# Reading the interface of a minibinder against Prp

The starting design is a 64-residue helical minibinder that lies across a largely helical face of Prp, the ribosomal processing cysteine protease from Mycoplasmatota. All structures and binding effects here are computed estimates that experiments would still have to confirm.

Target sequence: MTKATFDYQIPESIRFEIVGHAHFAKKGQDIVCSAISTAVFTTLNLLDNILEKEQYQLNSDEQKGIIQYAIKEPHEIVIKIVDNLYRILAMIAEDYPNNLKLTKKIAQN

Starting binder: MSREEFKEYLEDLIDELDDMLEEEADDDDDDDDDSNPEIRLLRALKINAENALEALDEFYKRKA

Folding the sequences together gives this model.
């Protein structure tokens, strides 16, 4: 079970967290786990090419399968990139709800 | 990864996904492709990789 949380509650900030994700190094015996890992890895590498290190914080623990990403003052392209990851994971979670739980937190009143 | 290494990774990933999608189509008749969750999974990954290439290109075009 992988849990993905996308947090937009803080103004001019985006955070996301992936817990229980398997390492990318192996092509999967578990196609769903491999797909989630591939989508996340693709997004992290894309963000690495676009963001300066002062713009984000990345915390990861490969043994626990934890990735935590926080972005300050994301510009339009970065917002689109994070939104895309959410949508891709939503497509996966629709077909595989026992493999992926997806949460989006937005500011309310 | 460098920008060029990442582009190559994405292109190679798309080629691999295309090969996998062709094998699934050859297994059976094509009518079941849209209802097959494994096919949708592979298509989602291909969309993601294509969107990543587009985003990378858009960013570097806007860089002055």
């Amino acid at each position: 079970m992988t849990k993905a949380t996308f947090d937009y509650q803080i103004p001019e900030s985006i955070r996301f967290e992936i817990v229980g994700h398997a390492h990318f190094a192996k092509k999967g015996q578990d196609i769903v786990c491999s797909a989630i890992s591939t989508a996340v890895f693709t997004t992290l590498n894309l963000l690495d090419n676009i963001l300066e290190k002062e713009q984000y914080q990345l915390n990861s623990d490969e043994q626990k399968g934890i990735i935590q990403y926080a972005i300050k003052e994301p510009h339009e392209i970065v917002i689109k990139i994070v939104d895309n990851l959410y949508r891709i994971l939503a497509m996966i979670a629709e077909d595989y709800p026992n493999n992926l739980k997806l949460t989006k937190k937005i500011a309310q009143n | 990864m460098s920008r060029e290494e990442f582009k190559e990774y994405l292109e190679d990933l798309i080629d691999e996904l295309d090969d996998m999608l062709e094998e699934e189509a050859d297994d059976d008749d094509d009518d079941d492709d849209d209802s097959n969750p494994e096919i949708r999974l592979l298509r989602a990954l291909k969309i993601n990789a294509e969107n990543a290439l587009e985003a990378l290109d858009e960013f570097y075009k806007r860089k002055a």

Binder helix 3 makes most of the contacts. Near its start, L41 sits among target I31, V32, A35, I92 and Y96, and R40 forms a salt bridge with target D95. Midway, binder N48 and N51 hydrogen-bond to target N84, and toward the end F59 rests against target I50 and I77. Helix 1 runs alongside, placing F6 against target T42, N45 and L46.

Each design adds mutations to the incumbent, the best design so far, which is initially the starting sequence. Mutations always refer to the binder.

## Helix 3 and the N-terminus

If S2D+A44V+A52M is made, binding is likely to be comparable to the incumbent's. On helix 3, V44 adds target I88 to the alanine's contact with M91. Binder A52 only grazes target T42 and L46, whereas methionine lies against both and reaches T43. D2 stays as peripheral as the serine. There seems to be room for larger side chains here, but the extra contact brings no net benefit and the mutations are dropped.

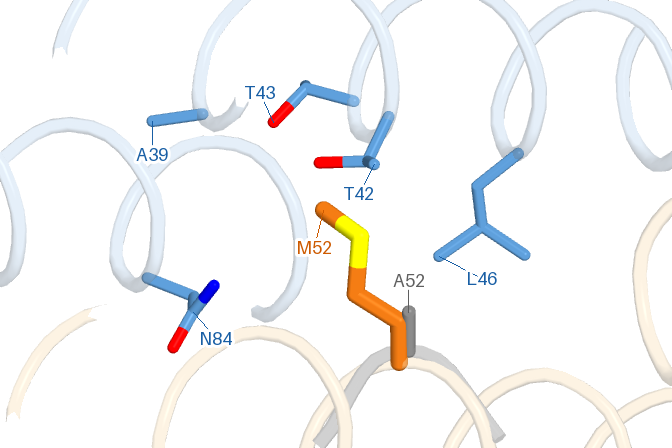
A52M beside target T42, T43 and L46, with the old side chain in gray, the new one in orange and target residues in blue. Here and below, any dashes link polar atoms that lie close in one sampled model; the text follows the consensus of the predictions, so the two can differ.

The N48I+N51T+E58Y variant is predicted to bind far more weakly than the incumbent. Both asparagines were hydrogen-bonding to target N84, and binder E58 lay against target I77. Isoleucine cannot make a side-chain hydrogen bond and threonine has a shorter reach, so disrupting the polar center is a plausible cause. The variant has no reliable docked pose in which to check that.

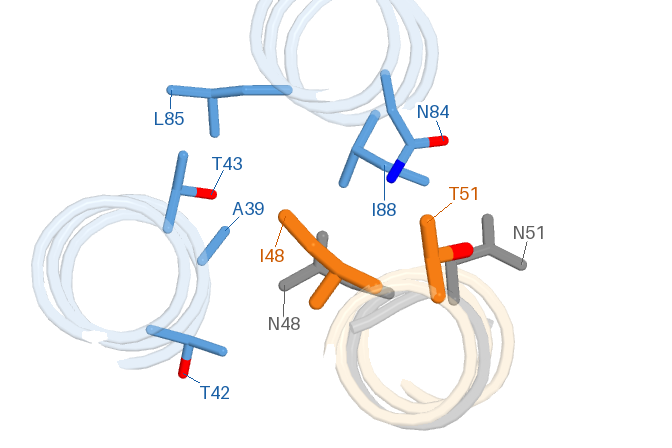
N48I and N51T near target T42, N84 and I88.

If the binder takes on S2H+F6A+L45V, its engagement will likely be severely impaired. Binder F6 covered target T42, N45 and L46, while alanine only brushes N45 and N49. V45 keeps the leucine's contacts with target A35 and T38, and H2 gains a backbone hydrogen bond to target N49. I suspect the missing aromatic ring, although binder L56 and Y60 also lose their hold on that asparagine.

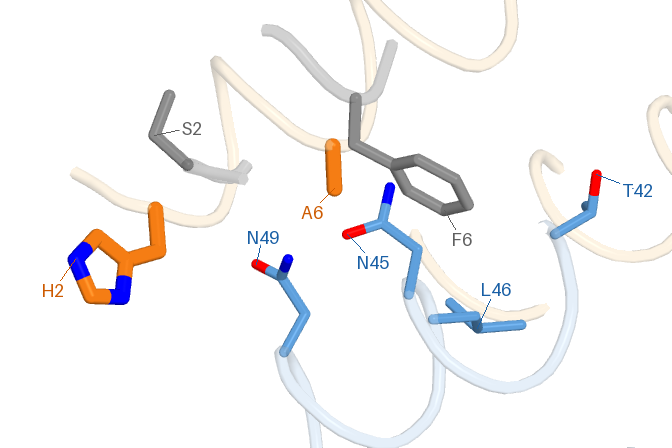
F6A and S2H with target T42, N45, L46 and N49.

For M1A+L41E+A55V, the predicted outcome is a large loss of affinity. L41E puts a carboxylate into the hydrophobic pocket around target I31, V32 and I92, where shedding its water should be costly. That is the obvious suspect, but binder M1 also touched target F41, and A55 sat against target L46 and I81. With no trustworthy pose, the effects cannot be separated.

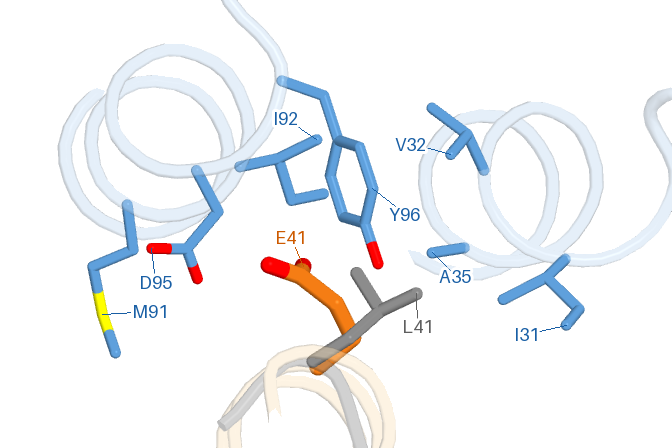
L41E among target I31, V32, A35, I92 and Y96.

With R3T+A52N+L56H, the binder likely ranks alongside the incumbent, which stays in place. N52 makes fuller contact with target T42 and L46 than alanine does, and H56 keeps the leucine's contact with L46 but leaves target N49. Binder positions 1 and 3 both lose their backbone hydrogen bonds to N49, which suggests those bonds are dispensable.

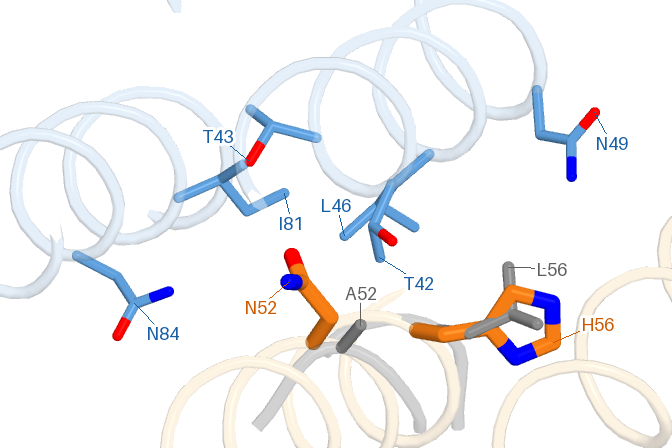
A52N and L56H near target T42, L46 and N49.

## Helix 1 and the ends of helix 3

If F6G+L13T+A55L is made, binding is likely to be much poorer. Glycine gives up the ring's contacts with target T42, N45 and L46, and T13 no longer holds target T38 as the leucine did. L55 trades target L46 for I77 and K80 while keeping I81. Both designs that remove binder F6 fare badly, consistent with helix 1 supplying important hydrophobic cover. Glycine may also destabilize that helix.

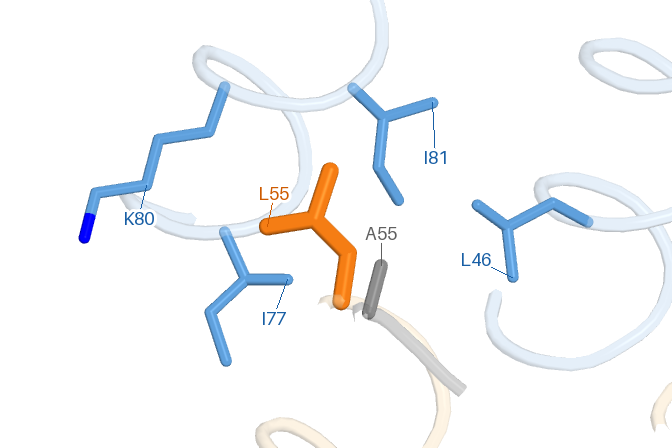
A55L against target L46, I77, K80 and I81.

R3L+Y9L+E38D is expected to bind far more weakly than the incumbent. D38 hydrogen-bonds to target Y96, which the glutamate hardly reached. However, L9 loses the tyrosine's contact with target F41, and binder positions 1 and 3 lose their backbone bonds to target N49. Since those bonds were lost harmlessly before, Y9L is the likelier culprit, though it is not tested alone.

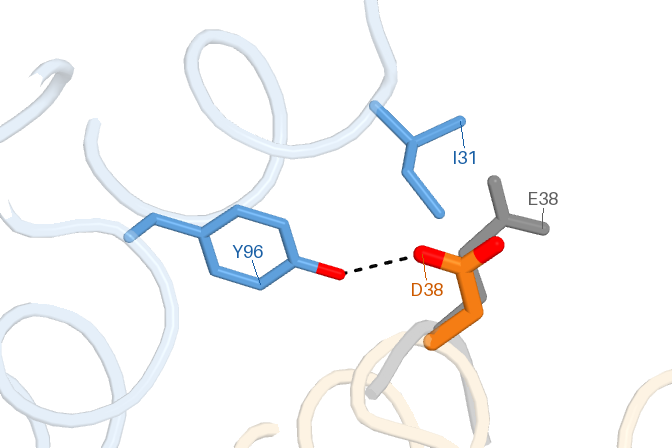
E38D beside target I31 and Y96.

If the binder takes on R3N+E38W+F59M, its engagement will likely be badly impaired. Methionine replaces the ring that lay on target I50 and I77, a bulky tryptophan appears at the edge near target Y96, and position 3 changes next to target N49. No convincing complex emerges, so the new contacts and the cause remain unknown.

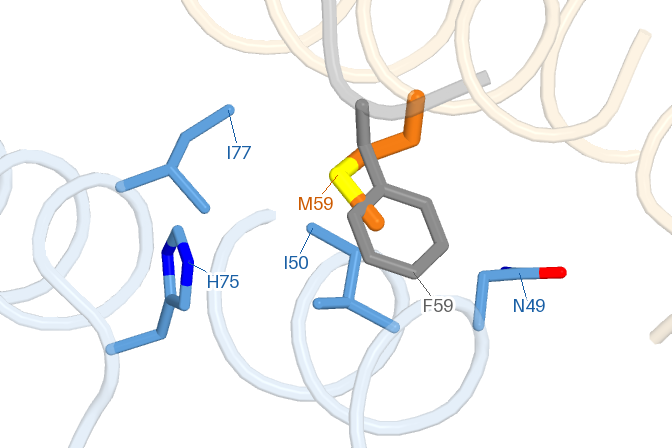
F59M near target N49, I50 and I77.

For S2F+Y9F+F59P, the prediction is a steep loss of affinity. Position 2 was marginal to the interface, and Y9F removes only a hydroxyl from the ring touching target F41. F59P is chemically the harshest, since it removes the ring covering target I50 and I77 and puts proline inside helix 3. That is an inference, as this variant cannot be placed with confidence either.

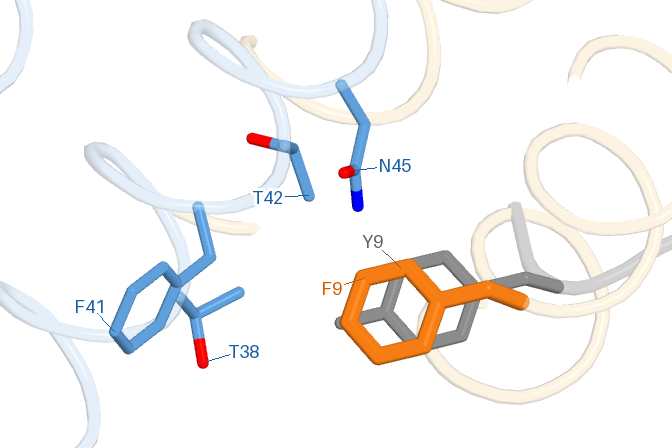
Y9F with target T38, F41, T42 and N45.

## The length of helix 3 and the acidic linker

With L13P+R40Q+L41M, the binder likely ranks far below the incumbent. Proline interrupts helix 1 where leucine met target T38, glutamine cannot keep the salt bridge to target D95, and methionine changes the shape offered to the target's I31/V32/I92 pocket. Any of these could hurt, and the pose is too uncertain to say which does.

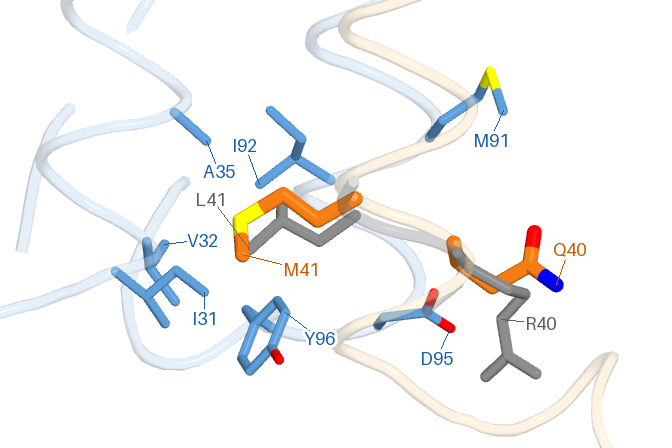
L41M and R40Q near target I31, V32, I92, D95 and Y96.

If D33V+I47L+N48D is made, binding is likely to be better. L47 keeps the isoleucine's contact with target I88 and extends to M91. D48 retains the hydrogen bond to target N84 and the contact with I88, as expected of a similarly shaped side chain that can accept a bond from an amide. Position 33, in helix 2, makes no lasting target contact either way. Better hydrophobic fit at 47 is a reasonable explanation, but the credit is shared, and all three mutations go into the new incumbent.

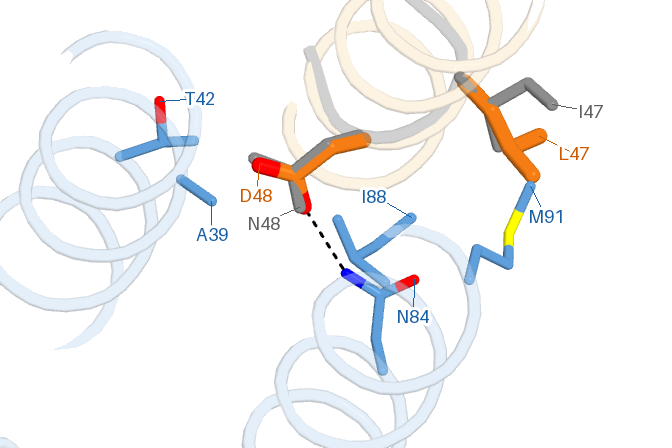
N48D and I47L with target N84, I88 and M91.

The S2N+D28V+A52S variant is predicted to bind more tightly than that incumbent. The mutated residues hardly explain it: N2 still just brushes target N49, S52 still skims target T42 and L46, and loop position 28 stays off the target. Elsewhere, binder R40 gains a salt bridge to target E94 and closer contact with D95, and binder M1 meets target N45. The effect may be indirect. These mutations are carried forward too.

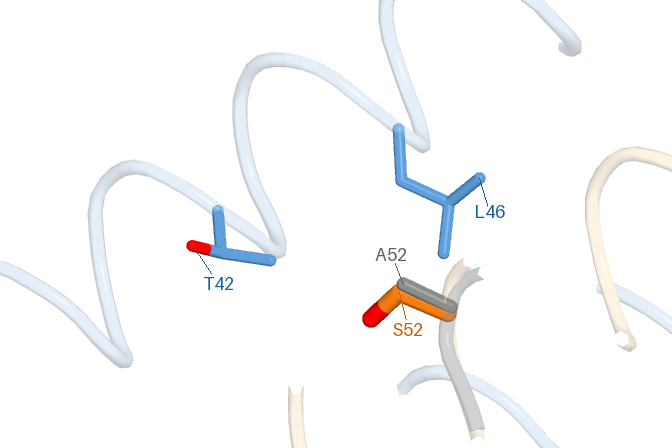
A52S beside target T42 and L46.

If the binder takes on D29P+A55F+L56Q, its engagement will likely be preserved. Binder A55 now touches only target I81, while phenylalanine also spreads over L46, I77, K80 and N84. Q56 keeps target L46 but loses N49, and P29 remains out of contact. Meanwhile binder F59 loses target I77 and binder N51 sits less closely on target N84, so the ring may be displacing its neighbors. Bulk at 55 can evidently be accommodated, but the incumbent is unchanged.

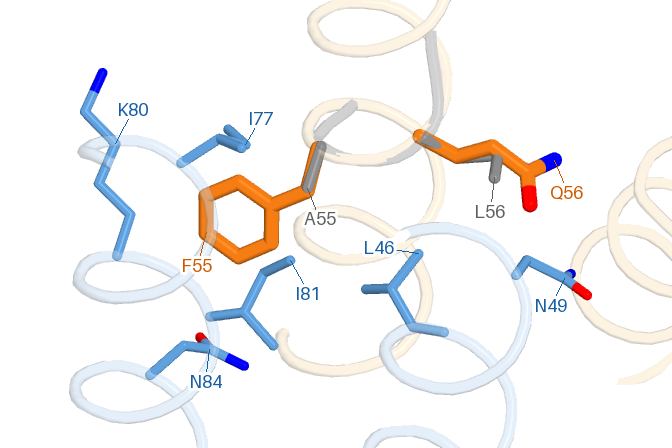
A55F and L56Q near target L46, N49, I77, K80 and I81.

## The polar center and the rim

For P37Y+L47F+D48L, the predicted outcome is a loss of affinity. Y37 keeps the proline's contacts with target D95 and Y96. F47 only grazes target R87 and I88, where leucine sat against I88 and M91. L48 adds target A39 but cannot hydrogen-bond to N84, and binder N51 loses its bond there as well. Binder R40 also lets go of target E94. As with N48I, a hydrophobic residue at 48 accompanies a decline, which suggests target N84 needs a polar partner.

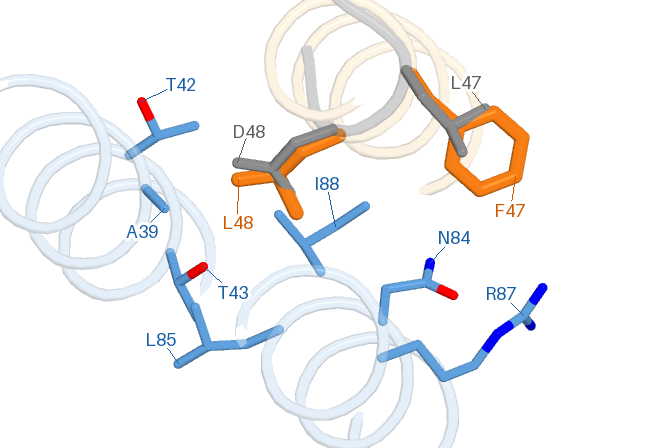
D48L and L47F with target A39, N84, R87 and I88.

With R3P+M20E+L56Q, the binder likely ranks level with the incumbent and does not replace it. P3 exchanges a backbone hydrogen bond to target N49 for simple contact, and proline is usually easier to accommodate at the start of a helix than in its middle. Q56 stays on target L46 and this time hydrogen-bonds to N49. Position 20 remains off the interface.

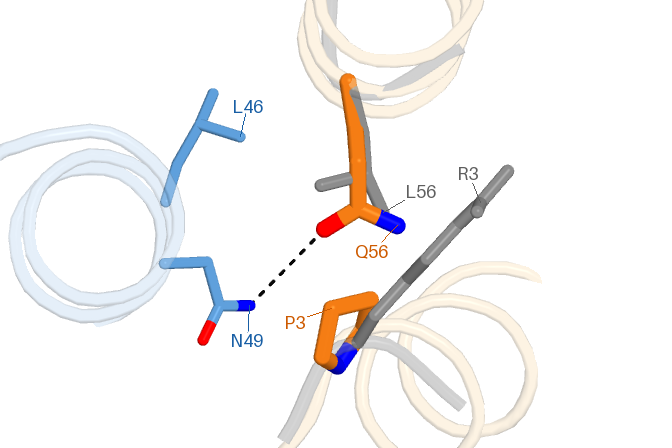
L56Q and R3P beside target L46 and N49.

If N2Q+E38V+F59M is made, binding is likely to be poorer. Q2 remains peripheral, and V38 gains a backbone hydrogen bond to target Y96. M59 still reaches target I50 and I77, but binder Y60 loses its bond to the backbone of target N49 and binder R62 leaves I77. Perhaps a flexible methionine seats this end of helix 3 less firmly than a ring does, though the other mutations could contribute.

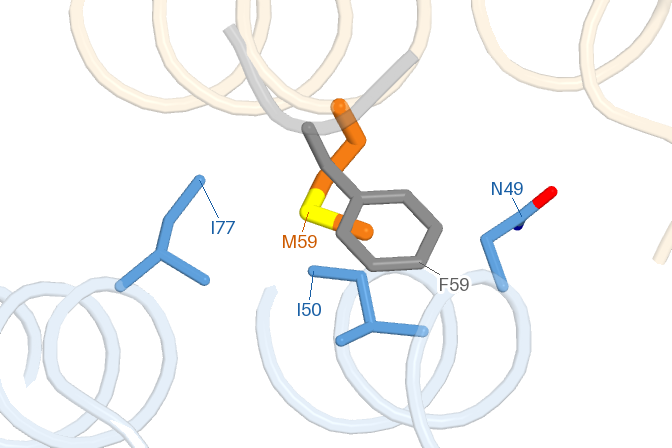
F59M with target N49, I50 and I77.

## The whole interface

The best design carries D33V+I47L+N48D and S2N+D28V+A52S. It is predicted to bind far better than the start, with a confidently modelled interface.

Final binder: MNREEFKEYLEDLIDELDDMLEEEADDVDDDDVDSNPEIRLLRALKLDAENSLEALDEFYKRKA

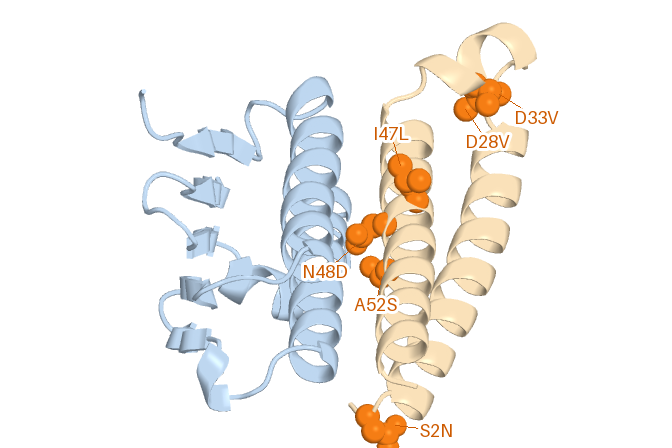
The final complex, with the target in pale blue, the binder in pale orange and side chains that differ from the start as orange spheres.

Mutations always came in groups, so preferences at single positions are inferences. The predictions favor keeping the binder's hydrophobic anchors: leucine at 41 in the target's I31/V32/A35/I92/Y96 pocket, phenylalanine at 6 over target T42, N45 and L46, and phenylalanine at 59 on target I50 and I77. Binder L13 and L45 cover target T38, and leucine at 47 spans target I88 and M91.

Among these anchors, the predictions favor polar residues facing target N84, with aspartate or asparagine at 48 and asparagine at 51, plus arginine at 40 for target E94 and D95. Binder positions 52 and 56 accept varied chemistry, and added bulk at 44, 52 or 55 brings no evident gain. The changes to avoid are charge at 41, hydrophobic residues at 48, trimming or replacing the rings at 6 and 59, and proline within the body of either contacting helix.